The surface this binder covers is a stretch of exposed strands, edged by loops and short helices, on a gamma-glutamylcyclotransferase family protein from Thiomicrorhabdus. The binder is an 82-residue helical miniprotein. All structures and outcomes here come from computer prediction, and none has been measured in an experiment.

Target sequence: MRVKGRITCKSPMNHCFTYGTLMCQEIMQEVCGDSFHSVPGQITGFSRRCIQGEYYPGILASTEDTVEGVLYLDVSSQAWRRLDVFEGEQYQRQWVAVQLENGSTLMAETYVIRTEFIDVLDNKKWSFDDFLKNGKTHFQSQYSGYEAIDTETV

Starting binder: MSEAARRLMERAIDIYRRLVEGEDEEELREEMREAMFNFEDFSREDFAEFVKFFPELNLKYSLLMLEKLRRRLRGEDPEEGQ

Predicted structure:
């Protein structure tokens, strides 16, 4: 790290863009152990797809597609560690530009399916409304990420 | 695109290529954070220009990752511990 006559980068941008199950604030709070201010937002250049046999989605790069989601602001270091464990090895964090309703843009990190796992994606687009109606209870009872983070909350 | 925005784009592309080549993801994500949020090097207008092209940057990274996978499947890639 170089620290010489240069103002240290002021990065308040510990924001987390969510496009899947974590758009549900109850689930986000369960995972993070805390609550964060959130606003609606969207990203371009990604397609949100179902994962075969699962209730949660992934995104992959795609021209001309837009993904709506929830941007959580100023997510703490502890919450980020819990999110990393919860999301597991199929995803990696990636920087994205999030467009807000007021026309401004904020940089955030989001979880993008790793190229090695791209074959798990279905052709079907994932729907948050369908998840809330038909998948949420199953996801909360079955997703292994919940067990993976439990040891850090006790 | 301004010169400063172009330099940030070139640096970001280099970071993404190093990710494809297997350098540490956490270190490179932090390097990207530092590059984007050091305002002494860039005006807010320069950064706004860069941000408009960020979806294209993400696409370029994805294409590099796909090409790496294709090369591995064809046996053209050097041995890597992936």
């Amino acid at each position: 790290m170089r620290v010489k006559g240069r103002i240290t980068c002021k990065s308040p941008m510990n924001h987390c863009f969510t496009y899947g199950t974590l758009m549900c604030q109850e689930i986000m709070q369960e995972v993070c152990g805390d609550s964060f201010h959130s606003v609606p937002g969207q990203i371009t250049g990604f397609s949100r797809r179902c994962i075969q046999g699962e209730y949660y989605p992934g995104i992959l790069a795609s021209t001309e597609d837009t993904v709506e989601g929830v941007l959580y602001l100023d997510v703490s270091s502890q919450a980020w560690r819990r999110l990393d464990v919860f999301e597991g090895e199929q995803y990696q964090r990636q920087w994205v530009a999030v467009q807000l309703e007021n026309g401004s843009t904020l940089m955030a990190e989001t979880y993008v399916i790793r190229t090695e796992f791209i074959d798990v994606l279905d052709n079907k687009k994932w729907s948050f409304d369908d998840f809330l109606k038909n998948g949420k209870t199953h996801f909360q009872s079955q997703y292994s990420g919940y067990e993976a983070i439990d040891t850090e909350t006790v | 695109m301004s010169e400063a925005a172009r330099r940030l784009m070139e640096r970001a592309i280099d970071i993404y290529r190093r990710l494809v080549e297997g350098e540490d993801e956490e270190e490179l994500r932090e390097e990207m954070r530092e590059a984007m949020f050091n305002f002494e090097d860039f005006s807010r207008e320069d950064f706004a220009e860069f941000v408009k092209f960020f979806p294209e940057l993400n696409l370029k990274y994805s294409l590099l990752m796909l090409e790496k996978l294709r090369r591995r499947l064809r046996g053209e890639d050097p041995e890597e511990g992936q």

The binder's second and third helices lie across the target's Trp95 and Met107, with the charged Arg93, Glu109 and Arg114 nearby. Each mutant is made from, and compared with, the baseline: the best design so far.

What does D41E/F47Y do to the starting design?

Result: Predicted binding is about the same. In a shifted pose, binder Tyr47 keeps the old ring's contact with target Met107 and adds a hydrogen bond to its backbone, but binder Tyr61 loses its bond to target Gln92. Position 41 makes no lasting contact either way.

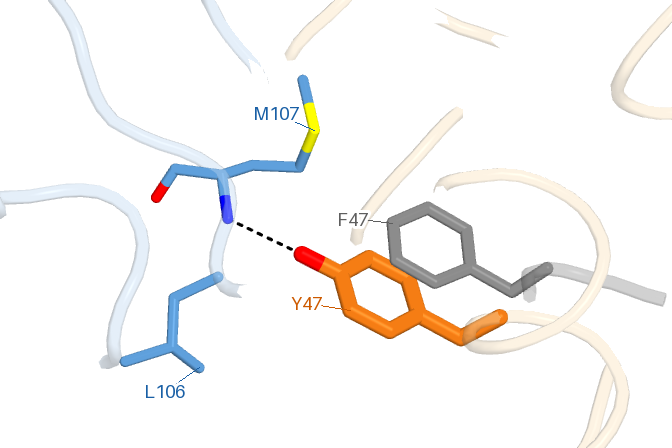
F47Y near target Leu106 and Met107, with the old side chain gray, the new one orange and target residues blue. The close-ups each come from a single predicted structure, whose polar contacts are dashed; a bond that most other predictions lack is treated as absent in the text.

How does R29E/R33Q/M65F fare?

Result: It scores far below the baseline, and cannot be placed reliably on the target. Both binder arginines form salt bridges with target Glu109, which neither replacement can do, and glutamate may repel it. The loss of binder Met65, which lies against target Thr115, could also contribute.

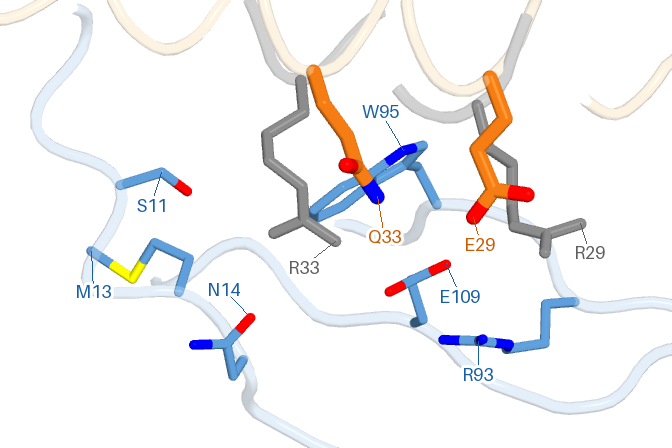
R29E and R33Q laid onto the earlier pose, near target Asn14, Arg93, Trp95 and Glu109.

What about R33F/V51T/Y61Q?

Result: This is expected to be a much weaker binder, with no dependable pose. Phenylalanine cannot reproduce binder Arg33's salt bridge or its hydrogen bonds to target Asn14 and the Met13 backbone. The other changes add polarity beside target Met107 and remove a ring from target Gln94, so the cause is uncertain.

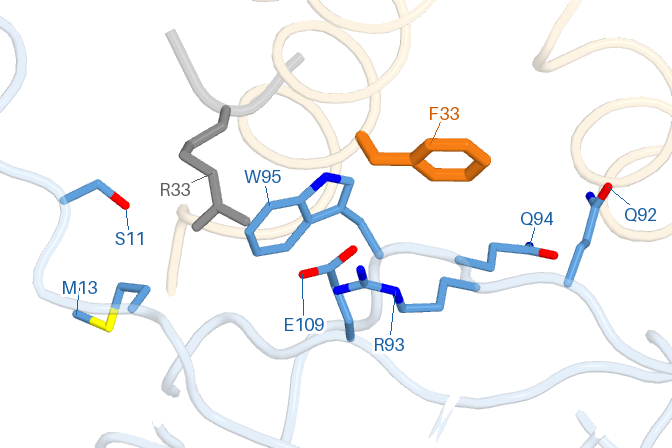
R33F laid onto the earlier pose, near target Met13, Trp95 and Glu109.

What follows from F39L/F54K?

Result: The pair is predicted to destabilize the complex greatly, leaving its arrangement unresolved. Binder Phe39 has no regular partner, whereas Phe54 rests on target Trp95, Val96 and Met107. A charge on that greasy patch is the likelier problem.

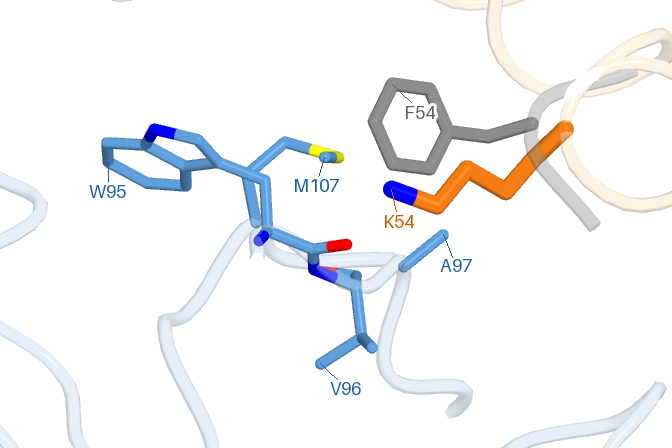
F54K near target Trp95, Val96 and Met107.

Does A5L/V51A/P55N make a difference?

Result: It scores level with the baseline. Binder Asn55 hydrogen-bonds to target Thr44, which proline only touched, while the smaller Ala51 keeps target Thr105 but loses Met107. Binder position 5 stays out of the interface. Gains and losses may cancel as the pose shifts.

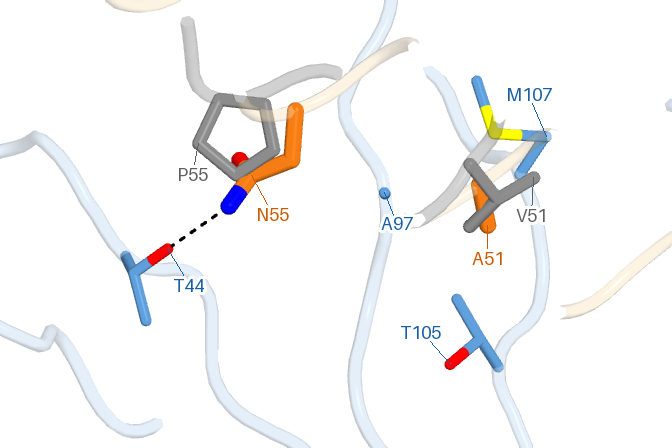
V51A and P55N near target Thr44, Thr105 and Met107.

How does the complex respond to M36Y/Y61S?

Result: Predicted binding is far weaker, and no trustworthy pose emerges. Binder Met36 fits against target Trp95 and Met107, where a rigid tyrosine may be too bulky. Serine at 61 is probably too short to replace the tyrosine's contacts with target Gln92 and Gln94.

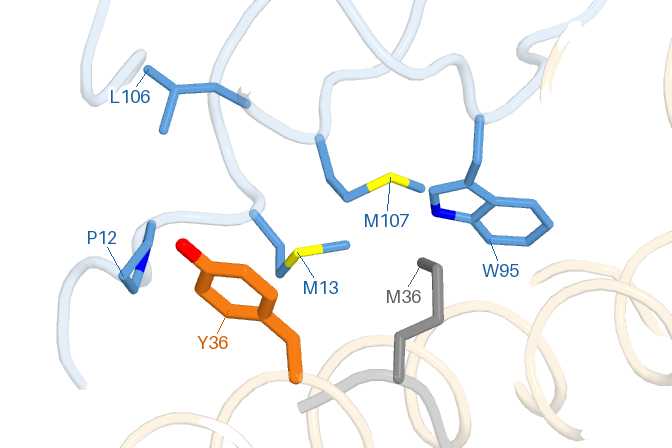
M36Y near target Met13, Trp95 and Met107.

What is the effect of N38R/F54Y?

Result: It is expected to reduce affinity sharply, and the binder's placement becomes uncertain. Position 38 lies by target Arg6, so arginine brings like charges together. Tyrosine at 54, like lysine earlier, puts a polar group on the hydrophobic patch. Either could be responsible.

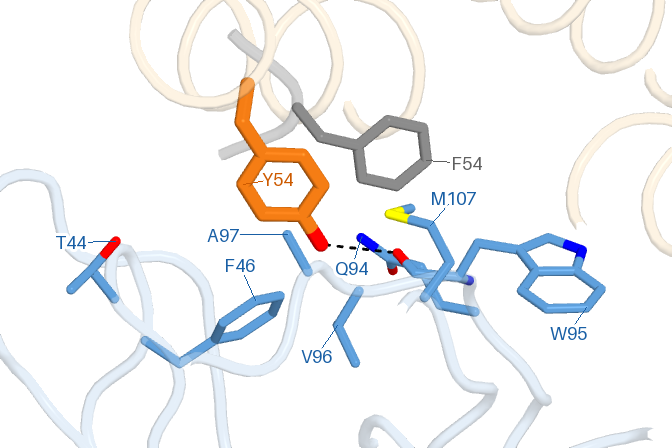
F54Y near target Trp95, Val96 and Met107.

Where does Y16F/F37W/E40D land?

Result: It scores below the baseline. Binder Phe37 reaches target Met13, Trp95 and Met107, but the larger tryptophan keeps only Met13 and picks up Lys10. Positions 16 and 40 lose marginal contacts. The pose moves, breaking binder Glu25's salt bridge with target Arg114, perhaps to accommodate the bigger ring.

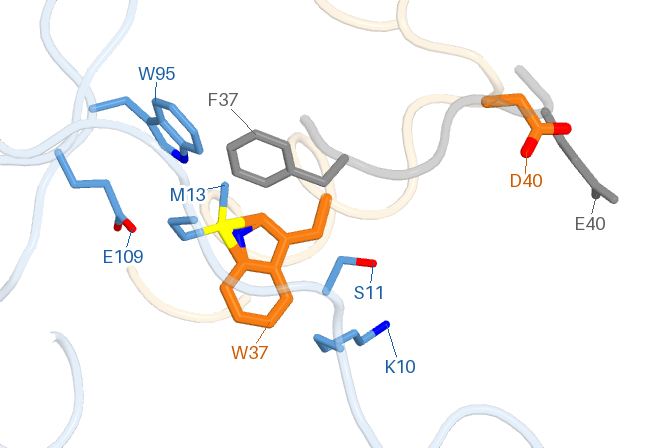
F37W and E40D near target Lys10, Met13 and Trp95, with the old binder laid onto the new pose.

What happens with N38E/V51L?

Result: A much weaker binder is expected. Binder Glu38 finds no partner, even though asparagine there touched target Arg6. Leu51 retains the valine's contacts with target Thr105 and Met107, but its extra length may displace the binder: the pose shifts, and Arg29 loses its bonds to target Trp95 and Glu109.

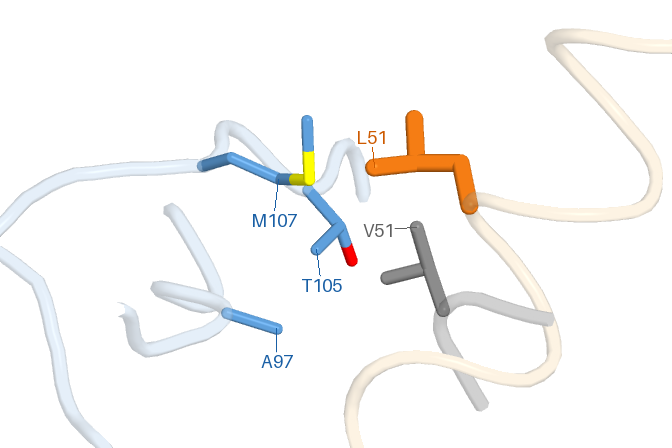
V51L near target Ala97, Thr105 and Met107.

What does S62Q/L66R/G81E bring?

Result: It is expected to enhance affinity, and becomes the baseline. Binder Ser62 and Leu66 only graze the target. Gln62 now hydrogen-bonds to the backbone of target Ala61 and touches Ile118, while Arg66 lies along target Thr115 and Ile118. Their longer reach plausibly explains the gain, since binder Glu81 stays clear of the target.

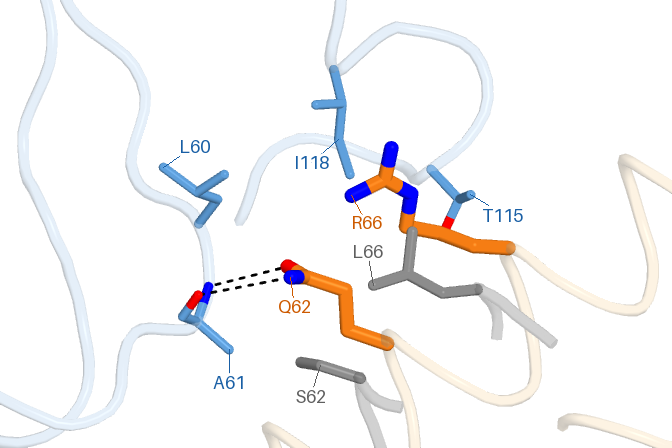
S62Q and L66R near target Ala61, Thr115 and Ile118.

How does P55N/L59I compare?

Result: Predicted binding is stronger, and both changes are carried forward. Binder Asn55 again replaces proline's simple contact with a hydrogen bond to target Thr44. Ile59 meets target Gly45 and Thr63, where leucine met Ala61, and binder Arg33 regains a salt bridge to target Glu109 that the previous baseline lacked. P55N appeared earlier in a neutral mutant, so the gain may depend on its company.

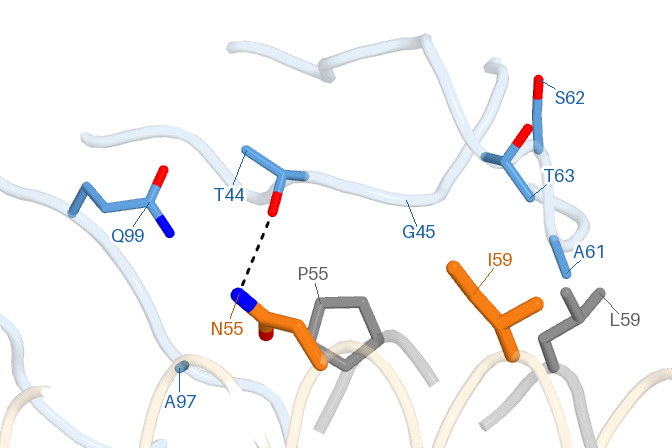
P55N and L59I near target Thr44, Gly45, Ala61 and Thr63.

What comes of N55T/Q62H/M65D?

Result: This mutant scores far below the new baseline. Binder Thr55 only brushes target Thr44, losing the hydrogen bond. Yet His62 preserves contact with target Ala61 and a bond to Gln94, and Asp65 gains a bond to target Thr115 that methionine lacked. The contacts do not fully explain so large a drop.

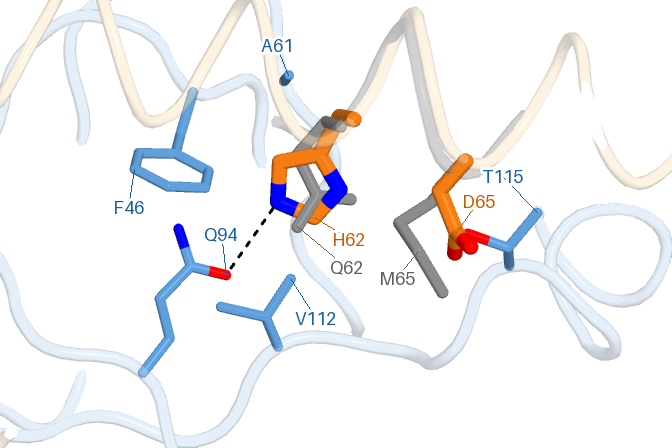
Q62H and M65D near target Ala61, Gln94 and Thr115.

What does R29G/M32F do?

Result: It is predicted to destabilize the complex severely. Glycine gives up binder Arg29's salt bridge to target Glu109 and its contact with Arg93, and the backbone bond to target Trp95 goes too. Glycine also tends to loosen helices. Binder Phe32 touches that tryptophan as methionine did, making position 29 the likelier cause.

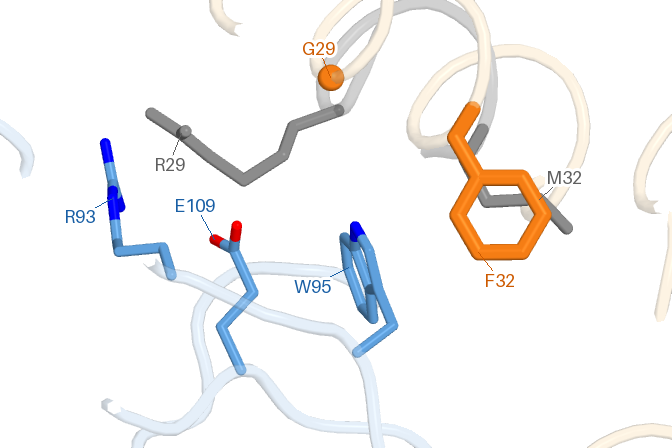
R29G and M32F near target Arg93, Trp95 and Glu109.

And Y16P/R29W?

Result: Predicted binding is far weaker, with no reliable placement. Tryptophan cannot pair with target Glu109 as binder Arg29 does. Binder Tyr16 hardly reaches target Trp95, but proline there could disrupt the first helix.

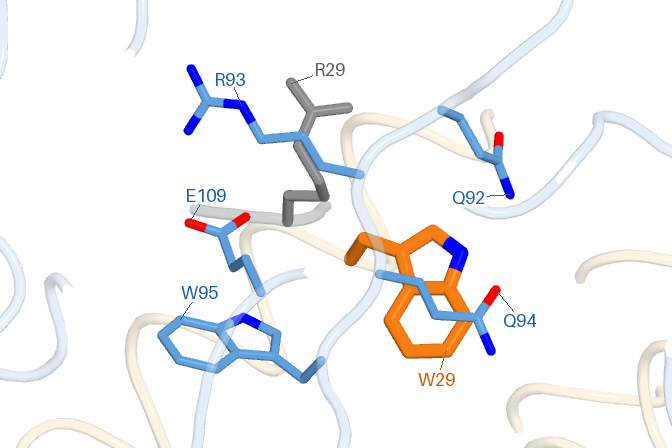
R29W near target Arg93, Trp95 and Glu109.

Does L19S/L69N matter?

Result: Affinity is expected to stay about the same. Binder Ser19 skims target Gln92 as leucine did, and Asn69 keeps the contacts with target Thr115 and Glu116. These peripheral positions seem not to need hydrophobic side chains.

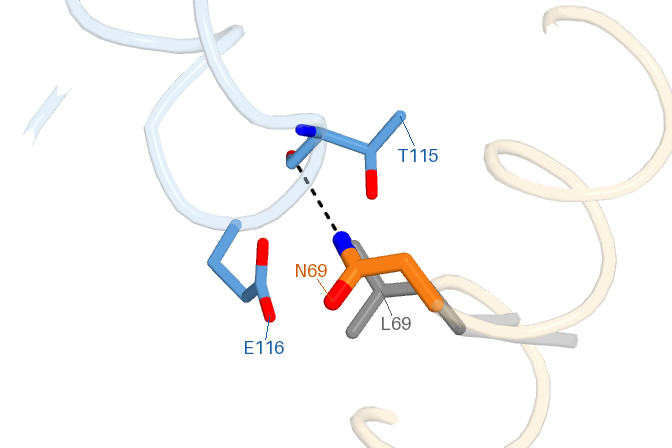
L69N near target Thr115 and Glu116.

How does V51A/R66K perform?

Result: It is expected to be a weaker binder. Alanine nearly loses binder Val51's contact with target Ala97 and Thr105. Lys66 still lies along target Thr115 and Ile118, but lacks the arginine's hydrogen bond to the Ala61 backbone. V51A was tolerated in an earlier combination, so neither change can be singled out.

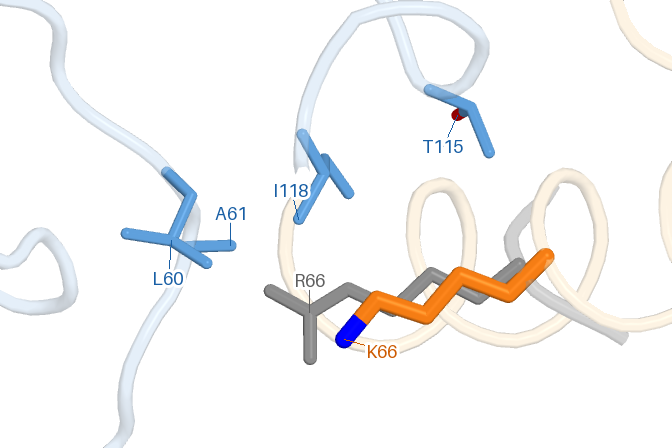
R66K near target Ala61, Thr115 and Ile118.

What about F47K/R66E?

Result: It scores about even with the baseline, which stays in place. Binder Lys47 leaves target Thr105, which Phe39 now touches instead. Glu66 also lacks the bond to target Ala61 but keeps contact with Thr115 and Ile118, suggesting that neither that bond nor a positive charge is essential.

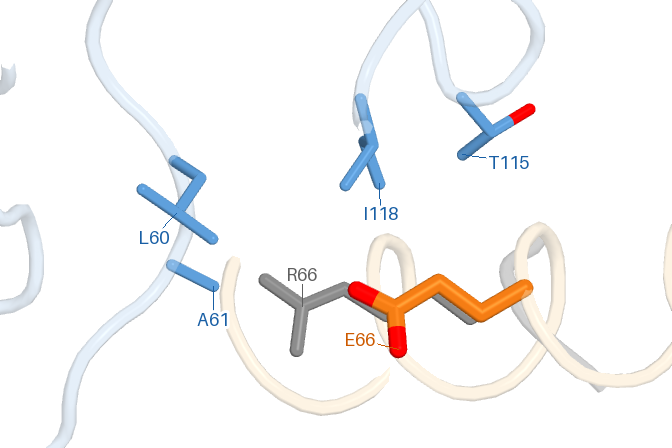
R66E near target Ala61, Thr115 and Ile118.

What is the outcome of M32W/E40K/I59L?

Result: It is expected to reduce affinity greatly. Binder Lys40 loses the glutamate's contact with target Lys10, plausibly through repulsion, and Leu59 swaps target Gly45 and Thr63 for Ala61. Binder Trp32 still touches target Trp95, but the hydrogen bonds from binder Arg29 and Asn58 to that residue disappear, possibly through crowding.

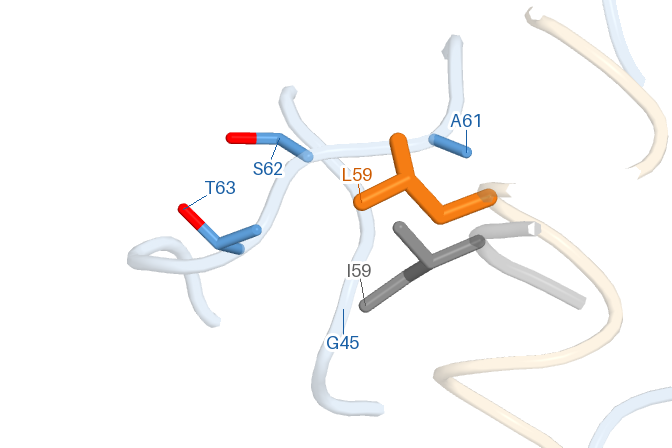
I59L near target Gly45, Ala61 and Thr63.

The best design overall carries P55N/L59I/S62Q/L66R/G81E. Its predicted binding is far stronger than that of the start, and its interface is modelled with confidence.

Final binder: MSEAARRLMERAIDIYRRLVEGEDEEELREEMREAMFNFEDFSREDFAEFVKFFNELNIKYQLLMREKLRRRLRGEDPEEEQ

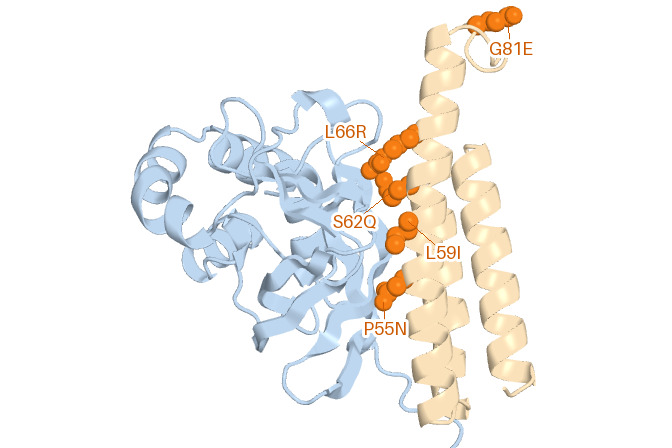
The final complex, with the target pale blue, the binder pale orange and side chains that differ from the start as orange spheres.

The predictions favor a hydrophobic center, with binder Met32, Met36 and Phe54 covering the target's Trp95 and Met107, and a compact valine at 51. Beside it, they favor binder Arg29 and Arg33 paired with target Glu109, Glu25 with target Arg114, and Asn58 and Tyr61 hydrogen-bonding to the target's Trp95 backbone and Gln92. Along the third helix, the preferred additions are Asn55 for target Thr44, Ile59 for target Gly45 and Thr63, and long side chains at 62 and 66 reaching target Ala61, Thr115 and Ile118. Binder positions 19, 47 and 69 look tolerant.

Because every mutant combines changes, the warnings are inferences. The predictions disfavor replacing binder Arg29 or Arg33, adding polarity at 54, adding bulk at 32, 36, 37 or 51, and placing positive charge by the target's Arg6 or Lys10.